User: A methionine on one strand of my target lies among a cluster of binder side chains. The target is a putative 3-methyladenine DNA glycosylase from Actinomycetota, and the design is an 81-residue minibinder.

Target: MAEQGRRDQRVAAGQAPAVPGQGTPGRPVSRSTRRLPRSFFARPSPEVGPDLLGRILARRLGDGTLLTARIVETEAYQEDDPASHSYRGRTNRTEVMFGPPGHAYVYFTYGMHHCVNVVTGSSGEGSAVLLRAAEPLEGLEEMARRRGTDDPRALCSGPGRLCQAMGIARNENGVDLVRGRELWLLEGSPVPASGIGVGPRVGITSGTERPWRFSVRGDRYVSRVRPAEPVRGSR

Starting binder: MTIAELEAEIRRLDALEDRLLEIFHRAHPDSEVPPGGEDITEDEVVRQGGFELEEVRIMRAVMRRRDAVEAELEAARRAAQ

Here is the predicted structure of the unmutated complex.
């Protein structure tokens, strides 16, 4: 499973630099442009979830285009959580979720969208954080083209919108967010606890008591929450 | 089917899902993303996402076929160990 096609010599342009030193050429490296280290992700998902707010998701497309967005909404999932894909254990689908932290877990849903998660905890633990919404920063024209809209609030304001805007799909499942060159996270400007909204997760029917949806309080790029219509498990 | 054939079929179905998704999203550029969850109904996807019911049903048929092939692959790998 170490085979992801990102080995530094195999595709001449594929090697990611070491985490420190990702700054703008000719300037001192800013904390806001430094990659998040693996130790950031090697924590329980309900700790990583709020701590991801204000961090910057970066995506390099195959043609070299760079897209960036500031994370404004996340959800946490753990193995003992009935809402988690990992609740029933390790399967081919959830294998990435049980792997090393700091890897992307991407899946396609019956809602006709992909979702991107960040694996957390330790290897052998099935935990992750779903990236639900972000404020677009760089590459807005490309995001708009992919989304079919020029409204910046409609580009990344939901988990499927985020993946569509940033070109995140099946091929990004399992990529290394710490050492890879396709998808990664930067320190950005973390949100203090007073600016974090905490609430129930969206679109689940079990484990609903866990307050593991985190958002930047009052941020206009947070997804809209749709109230569930009446009957769970109907049909 | 052999393990290699099952793996190839999964890749083909993945590519089909990706192409269908692109087609359906292009047809509905103003669609909203429905809330997540694997239990979302066809009616909810239509209502919340703005897709046509036939589009949702086509996609779900492909997804069900892919799930069946993946289950067969898991069984074949288990039998080979």

Expert: That is target Met112, which the binder's helices cover along with target Phe108, while a long binder loop runs past target Tyr110. All structures and binding outcomes here come from computation, not measurement.

User: Binder Met59, in helix 3, rests against target Phe108 and Met112. What is the expected effect of Met59Phe?

Expert: Binding is expected to stay about the same. Phenylalanine meets the same partners in a shifted pose, suggesting that either hydrophobic side chain serves. Methionine stays.

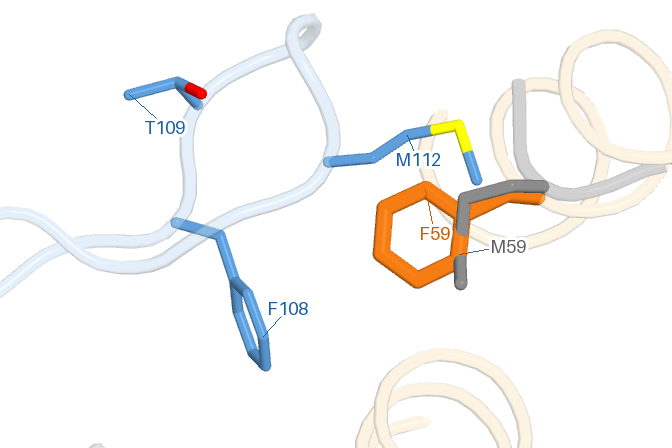
Met59Phe, with the old side chain gray, the new one orange, and target Phe108, Thr109 and Met112 blue. Each close-up shows one of several predicted models, with close polar atoms joined by dashes; only those that persist from model to model count as bonds in the text.

User: Binder Phe51, in a loop, also touches target Met112. How does Phe51Ile change affinity?

Expert: Predicted affinity falls. The mutant has no reliable pose, but the smaller, branched isoleucine may cover the methionine less well.

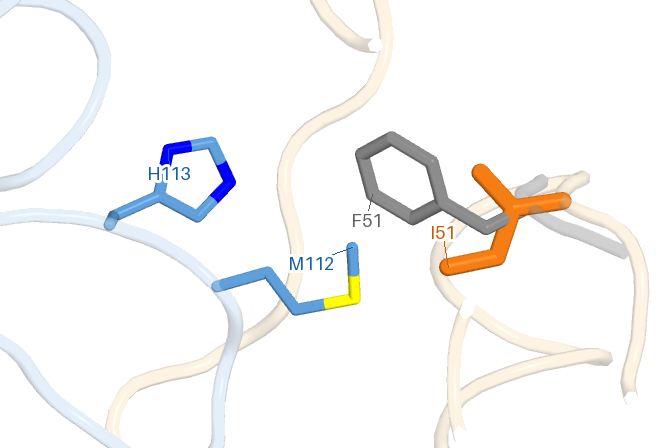
Phe51Ile, overlaid on the earlier pose, near target Met112 and His113.

User: In the long binder loop, Pro34 contacts target Gly111, and Asp39 grazes target Thr205. Does Pro34Arg with Asp39Ser hurt or help?

Expert: Neither, by prediction, so they are not kept. Arginine reaches target Val202 and Gly203, while serine finds no steady partner. The pose shifts, and new backbone hydrogen bonds may offset contacts lost elsewhere.

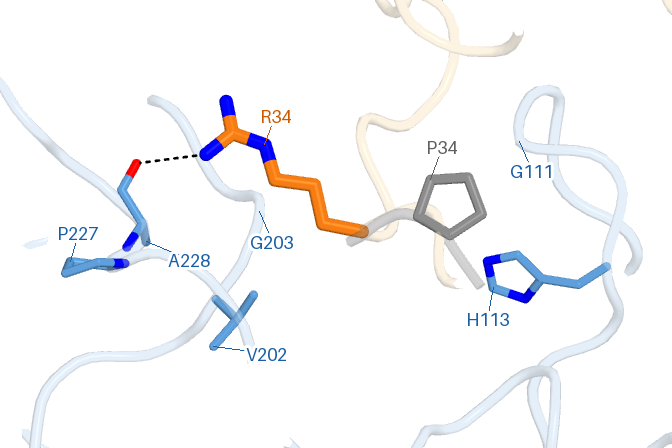
Pro34Arg with target Gly111, Val202 and Gly203.

User: Binder Glu17, in helix 1, forms a salt bridge with target Arg170. Binder Asp67, in helix 3, pairs with target Arg93 and hydrogen-bonds to target Tyr110. Is binding better with Glu17Lys and Asp67Glu?

Expert: No, it is predicted to be worse, with no dependable pose. Lysine may repel the nearby arginine, though either mutation could be responsible.

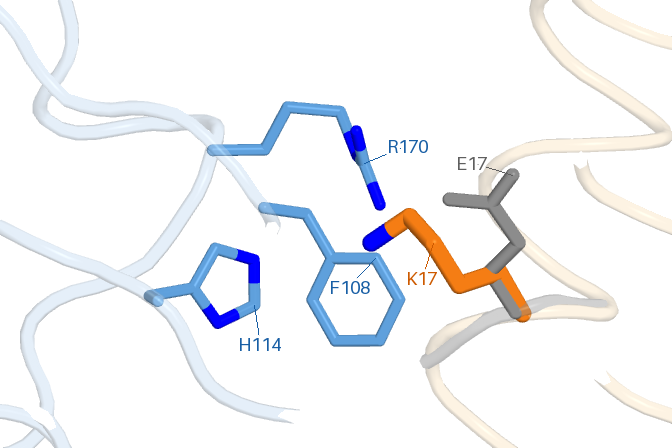
Glu17Lys, overlaid on the earlier pose, near target Phe108, His114 and Arg170.

User: Binder Val33 touches target His113 and Gly160, binder Glu38 bonds to target His85 and Arg93, and binder Glu70 and Glu74 brush target Asn92. Could Val33Gln, Glu38His, Glu70Thr and Glu74Asn boost binding?

Expert: No, predicted binding stays level, and the starting design stands. Glutamine hydrogen-bonds to the target backbone at Gly160 and Arg161, histidine meets target Tyr110, and asparagine bonds to target Asn92. Gains and losses seem to cancel.

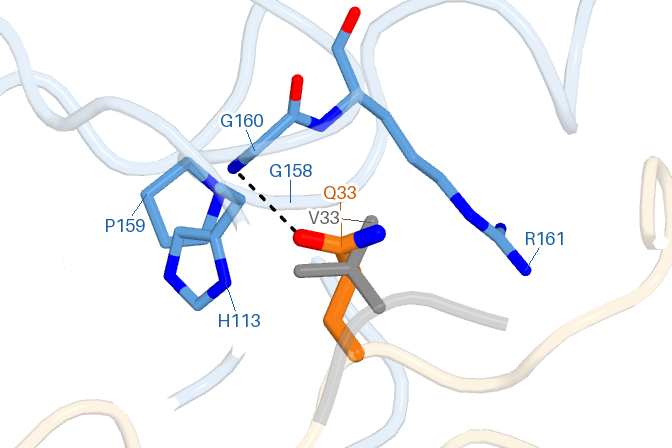
Val33Gln with target His113, Gly160 and Arg161.

User: Binder Pro34 still lies against target Gly111. Would a Pro34Asp mutant outcompete the starting design?

Expert: No, it is predicted to lose by a wide margin, with no trustworthy pose to explain why. Arginine is tolerated here alongside Asp39Ser, so adding negative charge to an already acidic loop may matter more than losing proline.

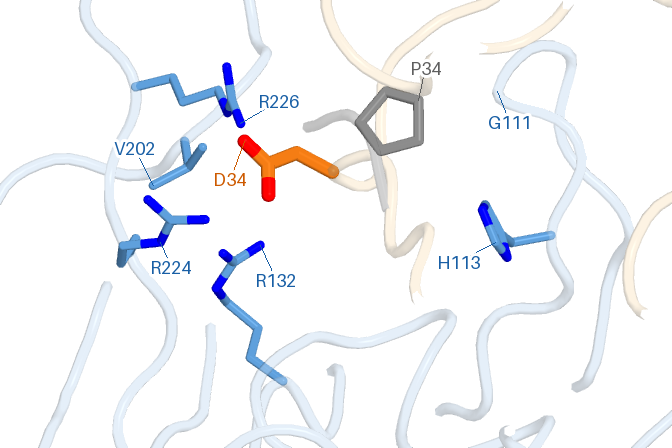
Pro34Asp, overlaid on the earlier pose, near target Gly111, His113 and Val202.

User: Binder Glu17 pairs with target Arg170, and binder Asp39 skims target Thr205. What should I expect from Glu17Gln with Asp39Glu?

Expert: They are expected to enhance binding, making this the best design so far. Glutamine hydrogen-bonds to target Arg170 and also lies against target Phe108. Binder Glu39 still hardly reaches the target, so glutamine is the likelier contributor, though the pair is not separated.

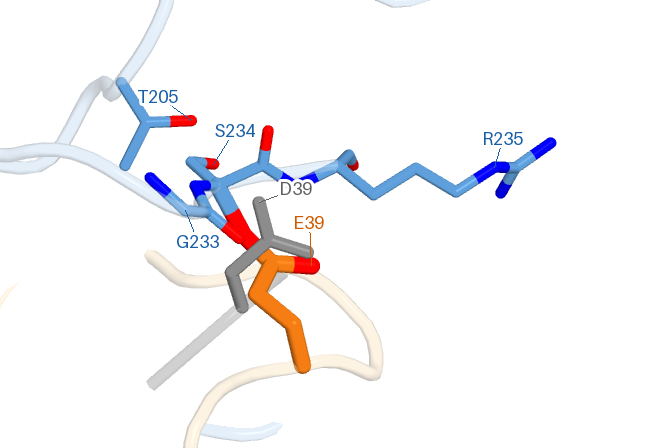
Asp39Glu with target Thr205, Ser234 and Arg235.

User: Binder Val45, in helix 2, now grazes target Tyr110 and Met112, and binder Arg60, in helix 3, leans on that tyrosine. What happens to affinity with Val45Gln and Arg60His?

Expert: Predicted affinity drops. The new side chains hydrogen-bond to the target backbone at Gly111 and Tyr110, respectively, but binder Ile40 leaves the tyrosine. The bonds may not repay the lost packing and the cost of burying polar groups.

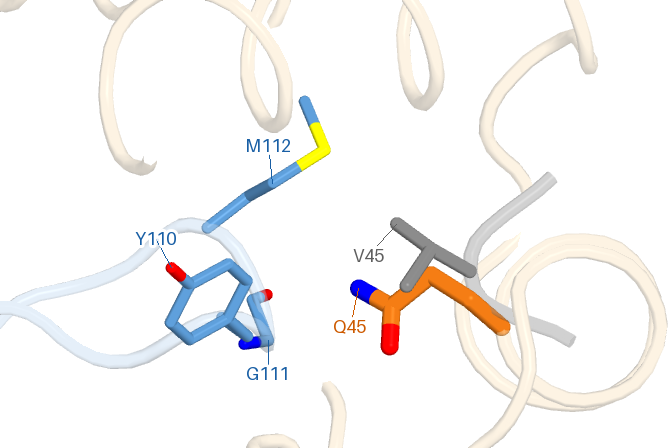
Val45Gln with target Tyr110, Gly111 and Met112.

User: Binder Gly36, in the long loop, shares a backbone hydrogen bond with target Tyr110. Does Gly36Ala hurt or help?

Expert: It helps predicted binding and is carried forward. The bond remains, while binder Pro34 gains target Gly203 and binder Val56 gains target Met112. Alanine is less flexible than glycine and may steady the loop while adding little bulk.

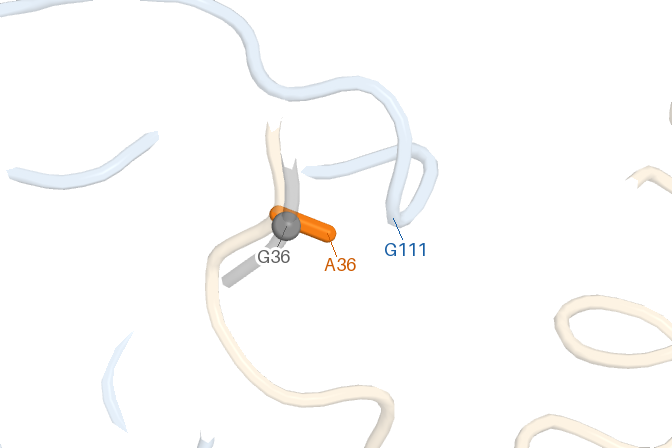
Gly36Ala beside target Gly111.

User: Binder Glu9 and Arg12 have no lasting target contact, while binder Gly37 and Glu74 brush target Tyr110 and Asn92, respectively. Is binding better with Glu9Leu, Arg12Leu, Gly37Ser and Glu74Ala?

Expert: No, it is computed to be far worse. Only serine reaches the target, faintly, at Gly203. Binder Ala36 loses its backbone bond, and binder Glu32 its salt bridge to target Arg161. Replacing glycine may distort the loop, but that mutation is not isolated.

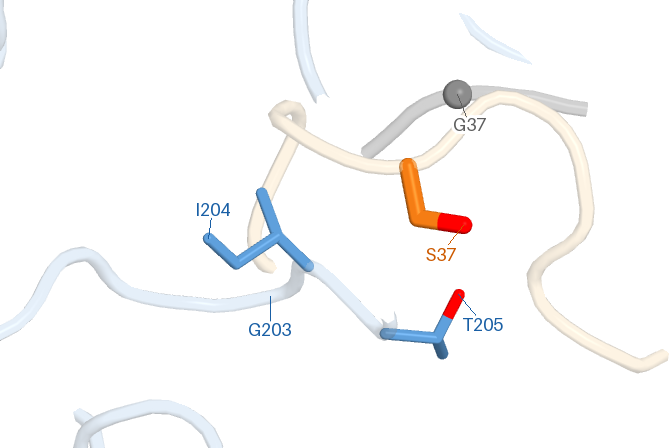
Gly37Ser, with the old binder overlaid on the new pose, near target Gly203, Ile204 and Thr205.

User: Binder Gln17 touches target Phe108 and hydrogen-bonds to target Arg170. Could Gln17Leu strengthen binding?

Expert: No, it is predicted to reduce it. Leucine keeps the ring contact but cannot bond to the arginine. Glutamine probably suits this position because it does both.

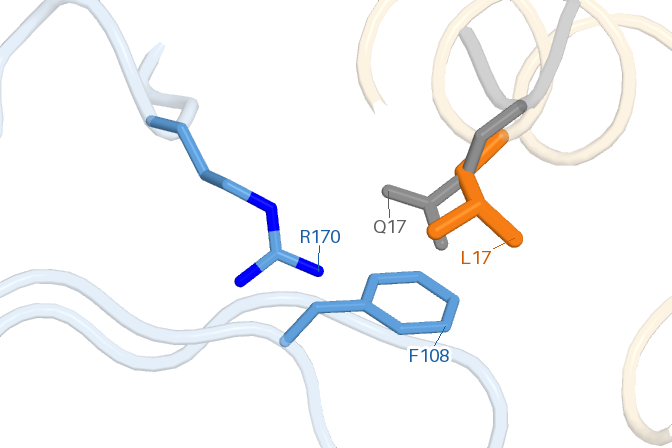
Gln17Leu with target Phe108 and Arg170.

User: Binder Glu9 has no steady partner, while binder Glu32, in the loop, pairs with target Arg161. Would a mutant with Glu9Arg and Glu32Asp outcompete the best design so far?

Expert: No, it is predicted to lose heavily. The new arginine stays unengaged, aspartate only skims target Arg161 and its surroundings, and binder Ala36 loses its backbone bond. The shorter acid may lack the reach for the salt bridge.

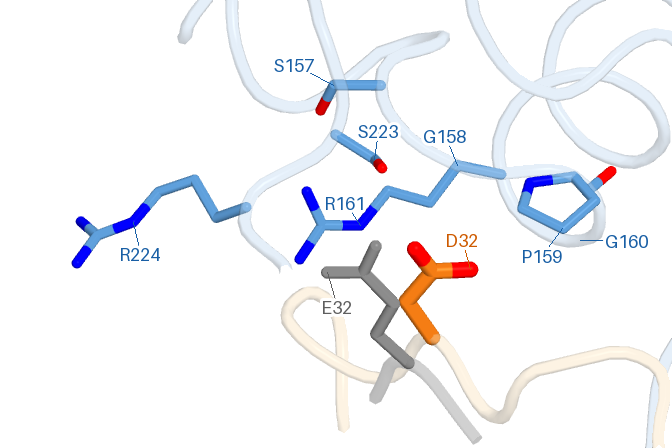
Glu32Asp with target Gly158, Arg161 and Ser223.

User: Given that salt bridge to target Arg161, what is the expected effect of Glu32Asp alone?

Expert: It is expected to diminish binding greatly. Aspartate settles against target Gly158 without the bridge, and binder His25 loses its hydrogen bond to target Gln164. With the surrounding binder residues as they are, glutamate's extra carbon appears important.

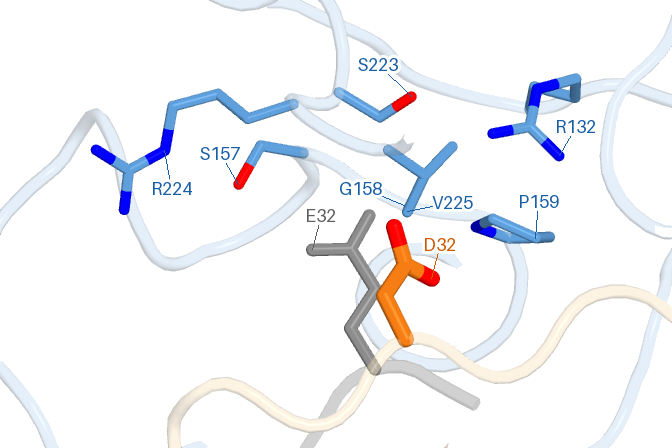
Glu32Asp with target Ser157, Gly158 and Arg224.

User: Binder Asp30, Val33 and Ala36 make backbone hydrogen bonds with target Arg161, His113 and Tyr110, respectively, and binder Glu38 rests on that tyrosine. How does affinity respond to Asp30Trp, Val33Leu, Ala36Gly and Glu38Met?

Expert: Predicted affinity falls sharply. Tryptophan moves to target Asp151 and Ala154, and leucine keeps valine's contacts, but glycine and methionine both let go of the tyrosine. The loop probably loses its seating, though no single mutation can be blamed.

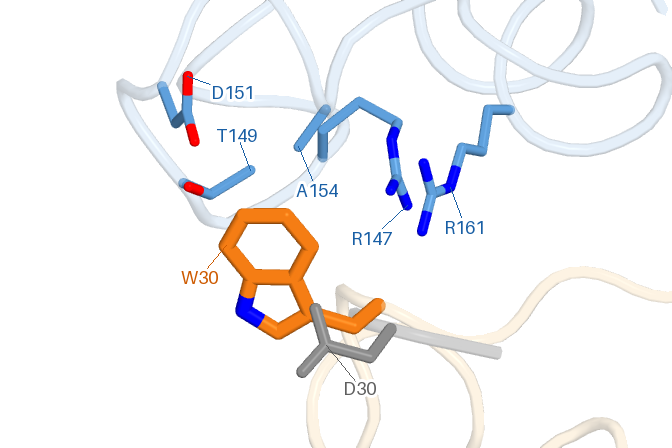
Asp30Trp with target Asp151, Ala154 and Arg161.

User: Binder Asp18 pairs with target Arg170, and binder Pro34 touches target Val202 and Gly203. Binder Arg47 grazes target Glu229, and binder Met63 covers target Phe108 and Tyr110. Do Asp18Glu, Pro34Leu, Arg47Trp and Met63Ile hurt or help?

Expert: They hurt predicted binding badly. No convincing pose emerges, so contacts cannot explain it. Losing proline's rigidity or methionine's flexible reach may contribute.

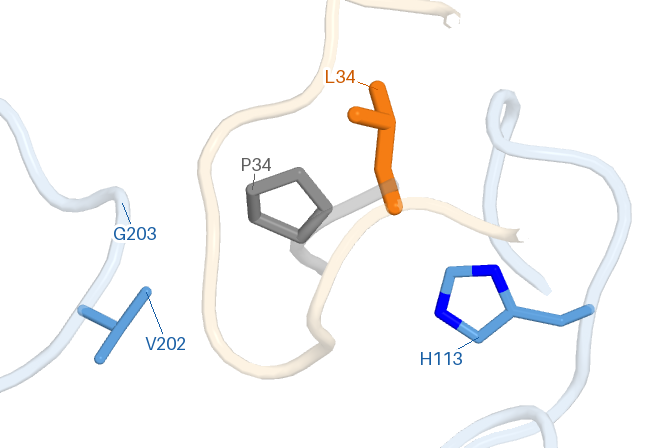
Pro34Leu with target His113, Val202 and Gly203.

User: Binder Glu32 holds target Arg161, while binder Ala36, Glu38 and Met63 surround target Tyr110. Is binding better with Glu32Asp, Ala36Val, Glu38Pro and Met63Glu?

Expert: No, modelled binding is far worse, and the pose shifts. Aspartate bonds to the target backbone at Gly160, valine moves to target Gly203 and Ile204, and proline just reaches target Arg88. The new glutamate puts a charge against target Phe108. None retains the tyrosine contact, which may explain part of the loss.

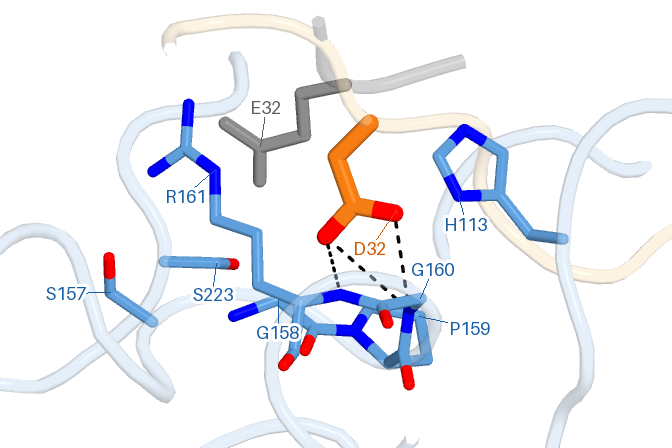
Glu32Asp with target Gly158, Gly160 and Arg161.

User: In helix 3, binder Glu55 and Asp67 lightly touch target Met112 and Tyr110, respectively. Could Glu55Ala with Asp67Ala boost binding?

Expert: No, predicted binding weakens. Binder Ala55 keeps the faint contact, Ala67 has no steady one, and binder His25 leaves target His113. These small changes explain little, though the acids may offer longer-range attraction to this arginine-rich site.

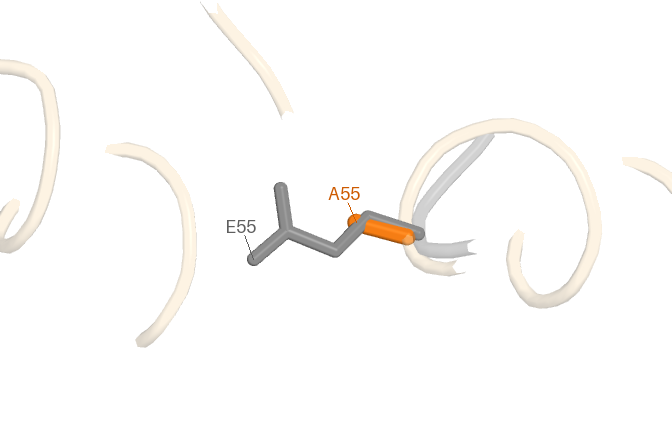
Glu55Ala, with no target residue close enough to be drawn.

User: In helix 1, binder Leu21 touches target Phe108, and binder His25 contacts target Met112, His113 and Gln164. Binder Glu32 pairs with target Arg161, and binder Glu38 lies on target Tyr110. Would a mutant with Leu21Ser, His25Asn, Glu32Asp and Glu38Pro outcompete the best design so far?

Expert: Yes, it is predicted to win, and these mutations are kept. Serine still touches the phenylalanine, asparagine keeps a hydrogen bond to the methionine's backbone, and proline rests on the tyrosine. Aspartate gives up the salt bridge, but binder Arg26 now bonds to the backbone of target Arg145, and binder Pro29 meets target Thr149. Smaller helix side chains and a stiffer loop may allow a fit that no longer needs the bridge, though the credit belongs to the combination.

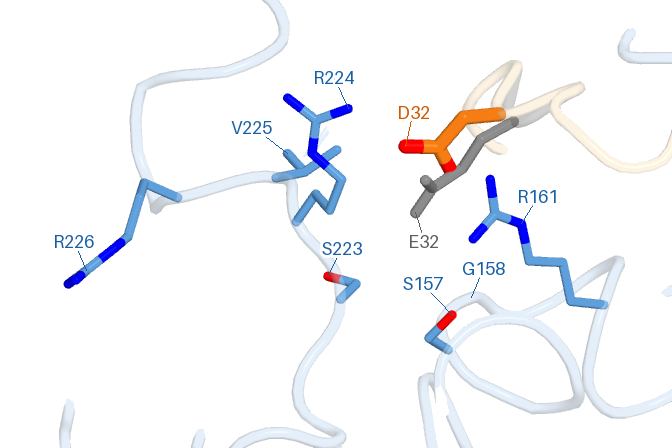
Glu32Asp with target Arg161, Arg224 and Val225.

User: Which design is best overall?

Expert: That mutant is, with far better predicted binding than the start. It carries Glu17Gln, Leu21Ser, His25Asn, Glu32Asp, Gly36Ala, Glu38Pro and Asp39Glu.

Final binder: MTIAELEAEIRRLDALQDRLSEIFNRAHPDSDVPPAGPEITEDEVVRQGGFELEEVRIMRAVMRRRDAVEAELEAARRAAQ

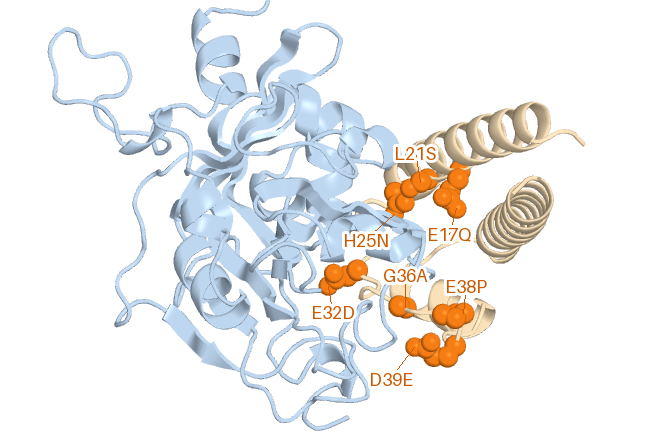
The final complex, with the target pale blue, the binder pale orange, and side chains that differ from the start as orange spheres.

User: What does this target want from a binder?

Expert: The predictions favor hydrophobic cover over target Phe108, Tyr110 and Met112, supplied by binder Phe24, Pro38, Ile40, Phe51, Val56, Met59 and Met63. Beside that patch they favor polar partners: binder Asp14 and Gln17 for target Arg170, binder Asp18 for target His114, and a hydrogen-bonding side chain at binder position 25.

They also favor a well-ordered binder loop. Its backbone bonds to target Arg147, Arg161, His113 and Tyr110, its Pro34 and Pro35 provide packing, and alanine outperforms glycine at position 36.

On the binder, they argue against isoleucine at 51, aspartate at 34 and leucine at 17, and against combinations that pull the loop off target Tyr110. Position 32 depends on context: aspartate alone is predicted to be very costly, yet it appears in the best design, so the predictions support shortening that glutamate only together with the mutations at 21, 25 and 38.